Student: What chemical problem does this site pose? The target is a STAS/SEC14 domain-containing protein from Bacillota, with this sequence: MIIKDSKGSYELKVDAARGIVYETFNGFLNMESMHNDYVNKVFPLIKGKKWTKCSDLRNYKTTTLNDGDTHLEWCTKNGMVPGAIIVASAIVKMQMNRLGKTSNSDPVAFDNLEEADAWLKSQGF

The starting design is a 65-residue minibinder: MSDEEIVKNYKELFEQDPFAAHFALAISIKKFKEKRKFYLKIAELHEDVEGGEEYVKSLREYIKR

Backbone model:
Amino acid sequence: MIIKDSKGSYELKVDAARGIVYETFNGFLNMESMHNDYVNKVFPLIKGKKWTKCSDLRNYKTTTLNDGDTHLEWCTKNGMVPGAIIVASAIVKMQMNRLGKTSNSDPVAFDNLEEADAWLKSQGF
Amino acid sequence: MSDEEIVKNYKELFEQDPFAAHFALAISIKKFKEKRKFYLKIAELHEDVEGGEEYVKSLREYIKR
Repeated sequence: MIIKDSKGSYELKVDAARGIVYETFNGFLNMESMHNDYVNKVFPLIKGKKWTKCSDLRNYKTTTLNDGDTHLEWCTKNGMVPGAIIVASAIVKMQMNRLGKTSNSDPVAFDNLEEADAWLKSQGF
Repeated sequence: MSDEEIVKNYKELFEQDPFAAHFALAISIKKFKEKRKFYLKIAELHEDVEGGEEYVKSLREYIKR
């Protein structure tokens, strides 16, 4: 299933069989709208499964410290495990992966979808 | 990575894409609590980029919570 923001800030592709939600962000994110789509449209498809995100952040923009803590807290309480992010910047990749260790609360960063998806497959998705 | 290398890397990132730099700073501020002032100074050094004033304001507010 594909869920698109009416203003084009996000696209959610739900692979219910694998338990992966592929997020593509473009520009400034409408977090309230995306969270509502998660609650009403995404979660019914993945409820009762272990699930994760694969998030393409290469065109994501923020002008504030986007406090997605409420959304991510809801996801974690409802079965989400840390997944993958796709980034254009070696600095972002290094910062995410420099936690280095095994923080089960942090996603792993990749340069492209193919590597991110392969890694998720190796993690049981 | 040394503080000098971090500053240099952010300078390059801000030159390429200020929004990617802001994303990286948000990650660093949330995860490296003991270095929040260091990363805030990096944001302040680049306050003149697109969205920089609003971003610095949001960082100051976040750190004070």

Tutor: A binder has to cover exposed hydrophobic side chains on a target loop and helix, including Leu65, Met96 and Leu99, while accommodating their polar and charged neighbours. All structures and outcomes here are computed predictions, not measurements.

Student: By your best estimate, does Y62E strengthen, weaken or preserve binding?

Tutor: It preserves predicted binding, so the start remains our working design. On binder helix 4, glutamate rests against target Leu65 as tyrosine does. Its methylene groups may be enough for that contact.

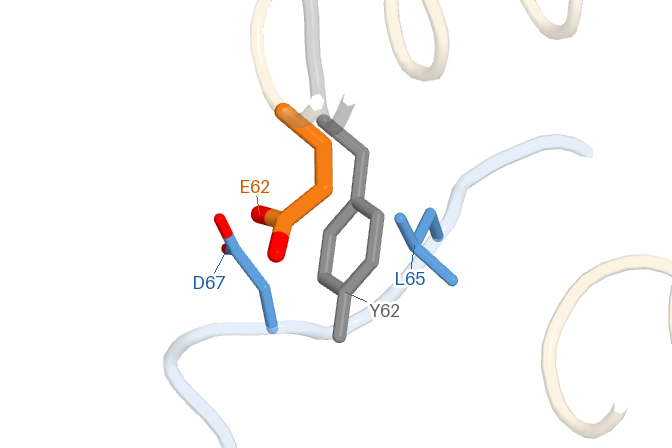
Y62E beside target Leu65 and Asp67, with the old side chain gray, the new one orange and target residues blue. These views use one predicted model apiece and draw its polar contacts as dashes; the text goes by what most predictions agree on, which may be fewer bonds.

Student: Is the Y55F variant predicted to bind worse than the working design?

Tutor: No, it is predicted to bind better, and we keep it. Tyr55, on binder helix 4, touches target Thr63 and Thr64 and makes a backbone hydrogen bond to Thr63. Phenylalanine lacks that bond in this model and lies against Thr63 and Leu65. Without the hydroxyl, the ring probably suits the nonpolar leucine better.

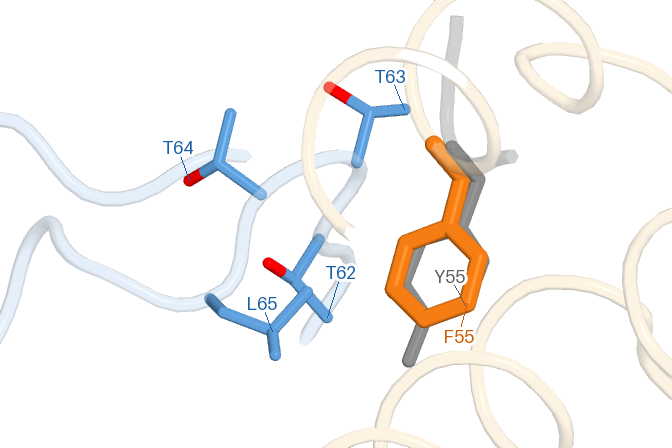
Y55F with target Thr62, Thr63, Thr64 and Leu65.

Student: Do S28L, K30R and F32N together improve predicted binding?

Tutor: No, they come out roughly neutral and are set aside. On binder helix 2, position 28 makes no lasting contact either way, while Arg30 keeps the salt bridge to target Asp69 and trades Leu65 for Leu72. In the following binder loop, Asn32 loses phenylalanine's contact with target Leu99. The binder also shifts, obscuring individual effects.

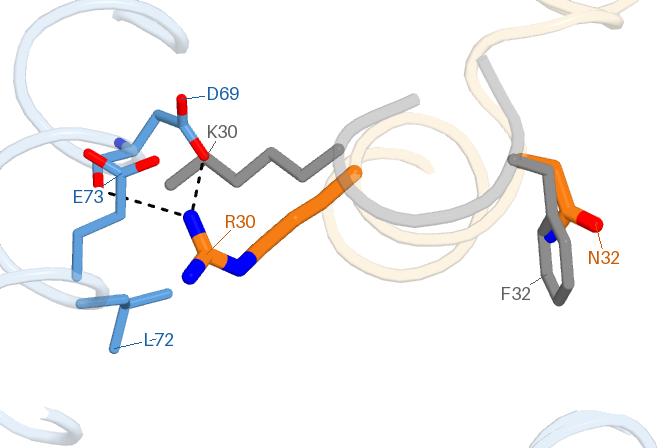
K30R and F32N with target Asp69, Leu72 and Glu73, the old binder overlaid on the new pose.

Student: Would you expect F32E to strengthen, weaken or preserve binding?

Tutor: It strengthens it, by this estimate, and is carried forward. Binder Glu32 still touches target Leu99 and adds a salt bridge to Arg98, which also gains a hydrogen bond from binder Tyr39. Pairing that positive charge plausibly explains the gain.

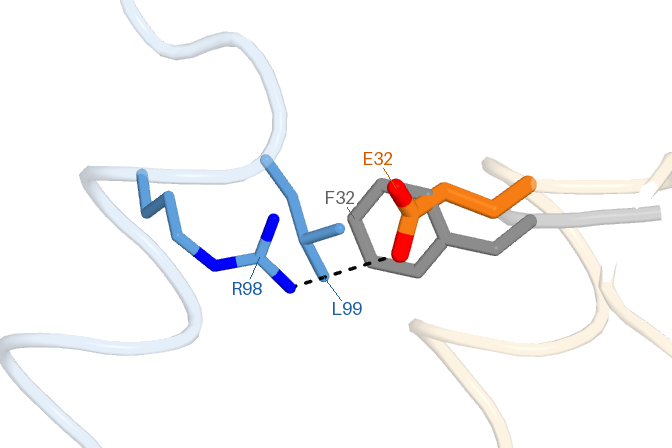
F32E with target Arg98 and Leu99.

Student: Is the variant with Q16E, F19E and A24L a worse binder in the model?

Tutor: Yes, it is predicted to be worse, so we drop it. On binder helix 1, Glu16 loses glutamine's hydrogen bond to target Ser89. On helix 2, Glu19 keeps target Lys61 but loses the ring's contacts with Phe28 and Thr63. Binder Leu24 reaches target Gln95 and Met96, where alanine only grazes Met96. Losing the ring may matter, but no change is isolated.

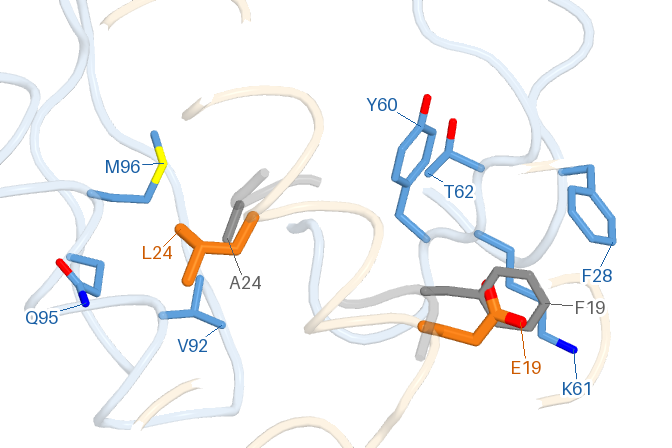
F19E and A24L with target residues including Phe28, Lys61, Gln95 and Met96.

Student: Do Q16L, I27F and I29R improve computed binding?

Tutor: No, they make it far worse in the prediction, and none stays. Binder Leu16 trades the bond to target Ser89 for contact with Ile91 and Gln95. On binder helix 2, position 27 leaves target Met96 for Met31, Gly68 and Leu72, while position 29 leaves Leu65 and only brushes Ser105. The whole binder moves, suggesting that this combination fits the original arrangement poorly.

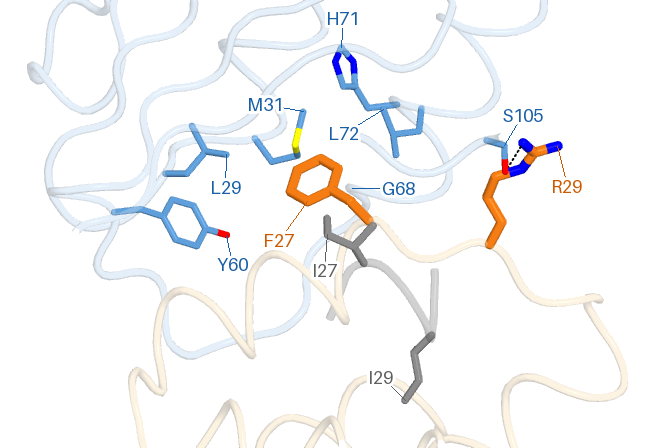
I27F and I29R with target Met31, Gly68, Leu72 and Ser105, the old binder overlaid on the new pose.

Student: What is your estimate for A24F: stronger, weaker or unchanged?

Tutor: Much weaker, by this estimate, so alanine stays. Binder Ala24 sits just at target Met96, whereas phenylalanine meets Leu99. Binder Phe23 loses target Met96, and binder Tyr39 loses its bond to Arg98. The ring seems too bulky here.

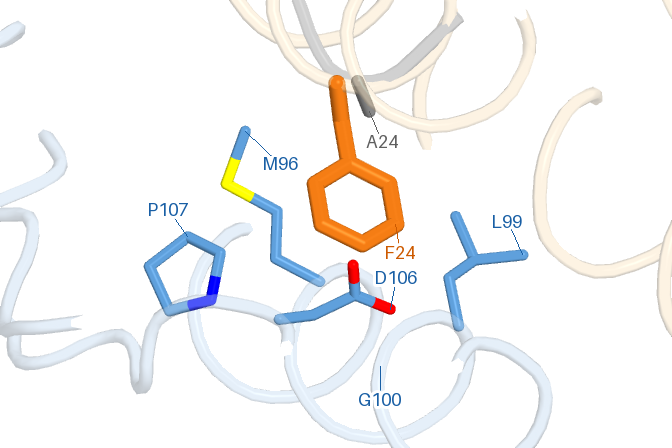
A24F with target Met96, Leu99 and Pro107, the old binder overlaid on the new pose.

Student: Is N9I predicted to bind worse than the working design?

Tutor: No, predicted binding is better, and we adopt it. Asn9, on binder helix 1, only skims target Ile91 and Met94. Isoleucine settles against Gln95, Arg98 and Leu99, probably covering their hydrocarbon portions. Binder Tyr10 and Glu12 also engage that target helix, although some earlier contacts go.

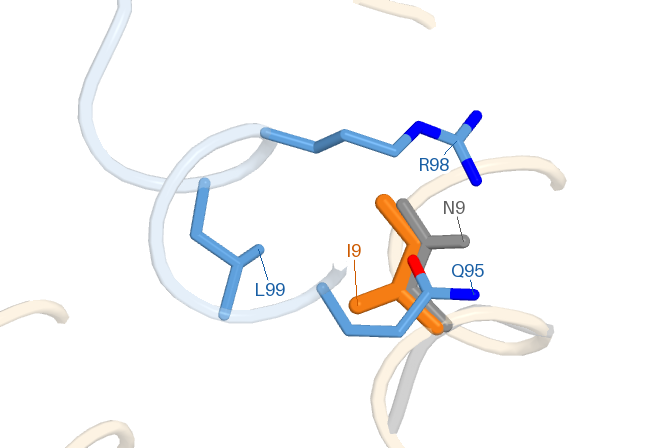
N9I with target Gln95, Arg98 and Leu99, the old binder overlaid on the new pose.

Student: Does K30R alone improve predicted binding?

Tutor: No, it is roughly neutral, so lysine stays. Both residues form a salt bridge with target Asp69. Arginine also reaches Gly68 and Leu72 and hydrogen-bonds to the Leu65 backbone, but lysine's packing on Leu65 and Asp69 disappears, as does binder His22's bond to target Thr62. These gains and losses may cancel.

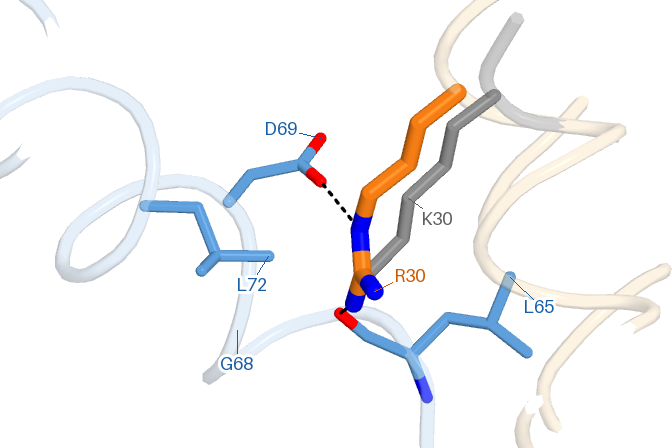
K30R with target Leu65, Gly68, Asp69 and Leu72.

Student: Would you expect Y62K to strengthen, weaken or preserve binding?

Tutor: It weakens it, by this estimate, and is discarded. Binder Lys62 retains target Leu65 and adds a salt bridge to Asp69, but binder Lys30 stops packing against both. Since glutamate is tolerated at position 62 in the starting design, the trouble may be two lysines competing around one aspartate.

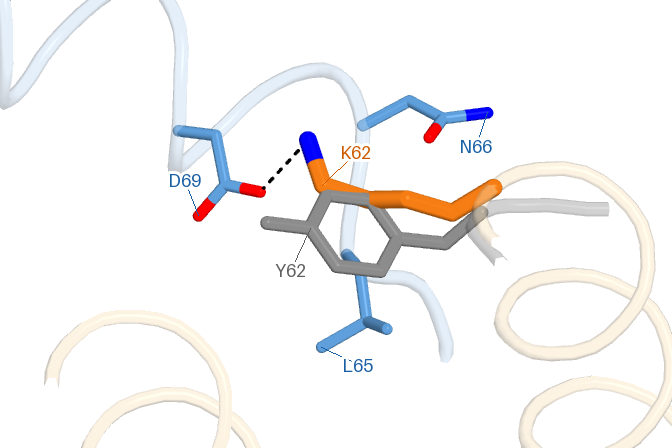
Y62K with target Leu65, Asn66 and Asp69.

Student: Is the variant combining A20I, I29V and K30R predicted to bind worse?

Tutor: No, it is predicted to bind better and becomes the working design. On binder helix 2, Ile20 nestles against target Leu57, Val92 and Met96, a patch alanine hardly reaches. Binder Val29 firms up a marginal contact with target Leu65, and Arg30 reaches target Gly68 and Leu72 while still pairing with Asp69. Better hydrophobic fit is a likely reason, though this comparison credits only the combination.

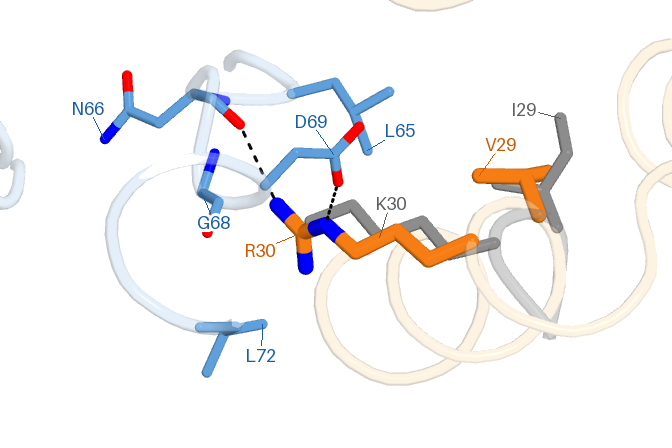
K30R and I29V with target Leu65, Gly68, Asp69 and Leu72.

Student: Does Y10D improve modelled binding?

Tutor: No, modelled binding is far worse, so we keep tyrosine. On binder helix 1, Tyr10 covers target Leu99, while aspartate finds no stable partner. Binder Ile9 also loses target Gln95 and Arg98, and binder Glu5 loses its salt bridge to Arg98. The ring probably helps seat this helix.

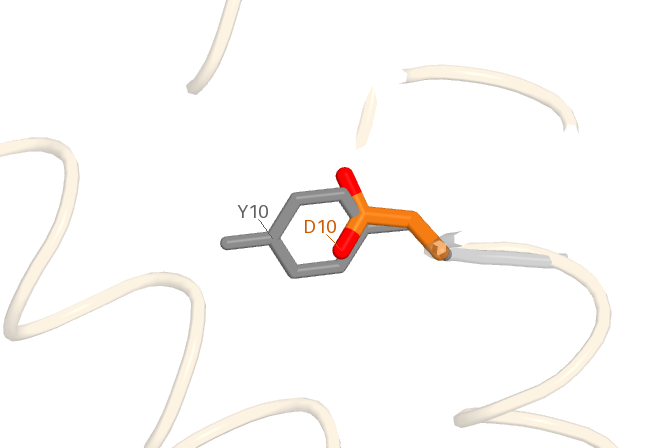
Y10D, with the old binder overlaid on the new pose and no target residue near enough to draw.

Student: And your estimate for I9T: stronger, weaker or unchanged?

Tutor: Weaker, by this estimate, so isoleucine remains. Binder Thr9 keeps target Gln95 and Leu99 but loses Arg98, and binder Glu5's salt bridge goes too. Like asparagine, threonine may offer too little nonpolar surface.

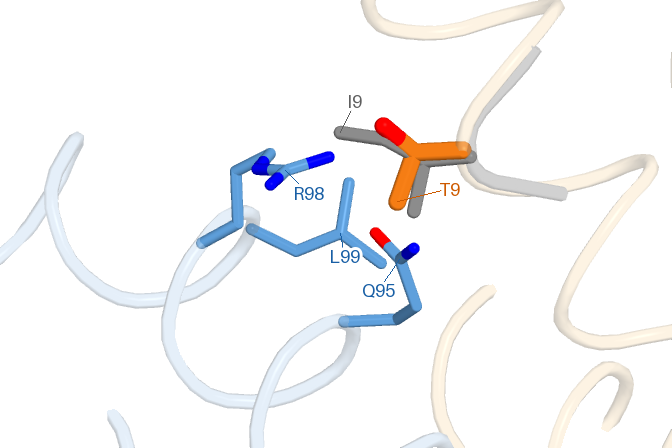
I9T with target Gln95, Arg98 and Leu99.

Student: Is R30K predicted to bind worse than the working design?

Tutor: Yes, it comes out worse, and arginine stays. Lysine preserves the salt bridge to target Asp69 but gives up Gly68 and Leu72. Because K30R alone is neutral in the earlier design, arginine's advantage appears to depend on binder Ile20, Val29 or both.

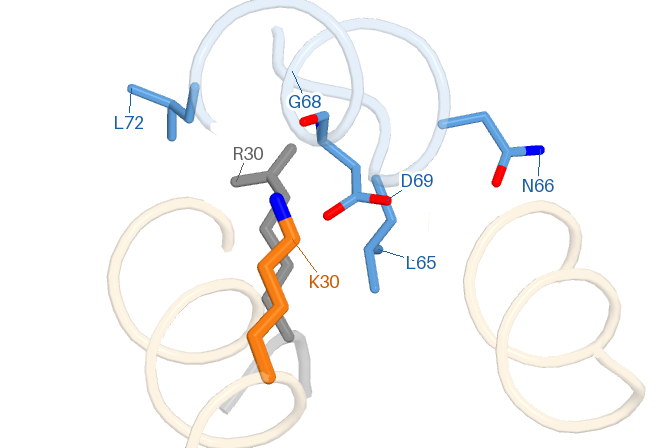
R30K with target Leu65, Gly68, Asp69 and Leu72.

Student: Does F55D improve predicted binding?

Tutor: No, it makes predicted binding worse and is left out. In the working design, binder Phe55 lies against target Thr63 and Leu65, with a backbone hydrogen bond to Thr63. Aspartate merely brushes Thr63 and Thr64, and binder Val29 loses Leu65. Together with the tyrosine comparison, this suggests a preference for a nonpolar ring.

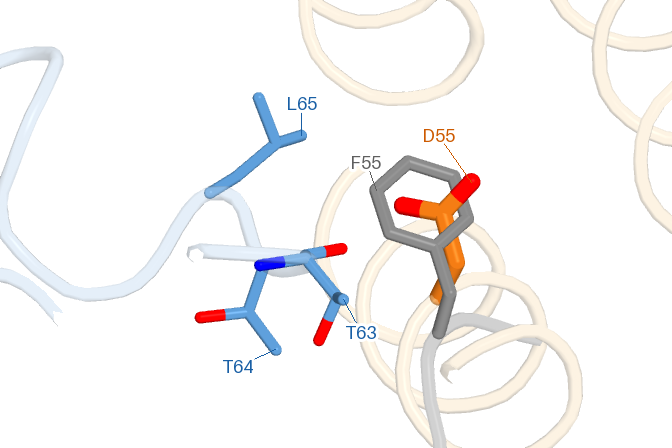
F55D with target Thr63, Thr64 and Leu65.

Student: Would you expect F19L to strengthen, weaken or preserve binding?

Tutor: It weakens it greatly, by this estimate, so phenylalanine stays. Binder Phe19 spans target Lys61 and Thr63. Leucine reaches only Lys61, and binder Val29 again loses target Leu65. The ring's breadth may matter, though these contacts hardly explain so large a drop.

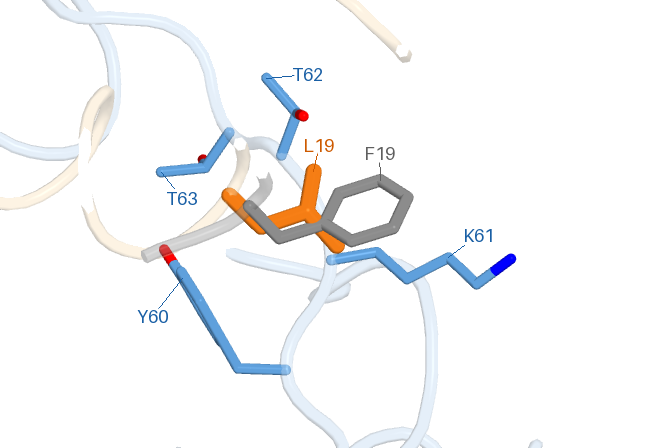
F19L with target Tyr60, Lys61, Thr62 and Thr63.

Student: Which design ranks best overall?

Tutor: The one carrying N9I, A20I, I29V, K30R, F32E and Y55F. It is predicted to bind far better than the start, with a confidently modelled interface. Its sequence is: MSDEEIVKIYKELFEQDPFIAHFALAISVRKEKEKRKFYLKIAELHEDVEGGEEFVKSLREYIKR

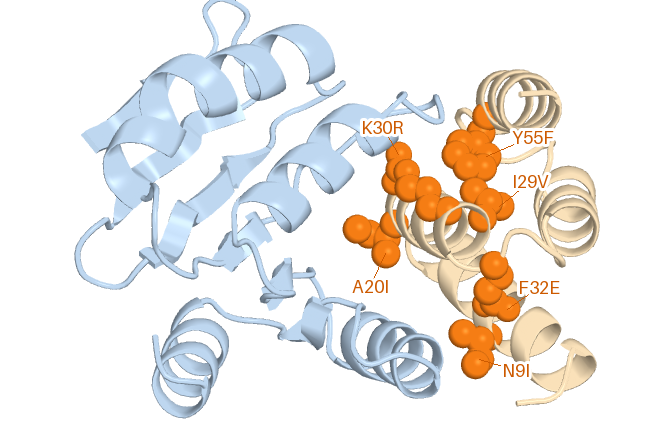
The final complex, with the target pale blue, the binder pale orange and side chains that differ from the start as orange spheres.

Student: So what does this target want from a binder?

Tutor: The predictions favor well-fitted nonpolar side chains in two areas. Against the target helix, binder Ile9 and Tyr10 cover the surface around Leu99, while binder Ile20, introduced only in combination, joins Phe23 against target Leu57 and Met96. Along the target loop from Lys61 to Leu65, they favor phenylalanine at binder positions 19 and 55, accompanied by Val29.

Around these areas, they favor complementary charges. Binder Arg30 pairs with target Asp69 and beats lysine once Ile20 and Val29 are present. Binder Glu32 pairs with target Arg98 when introduced, although binder Glu5 holds that role in the final model.

The predictions argue against shrinking or charging the rings at binder positions 10, 19 and 55, a small polar residue at 9, a bulky ring at 24, and lysine at 62, even though it adds a salt bridge.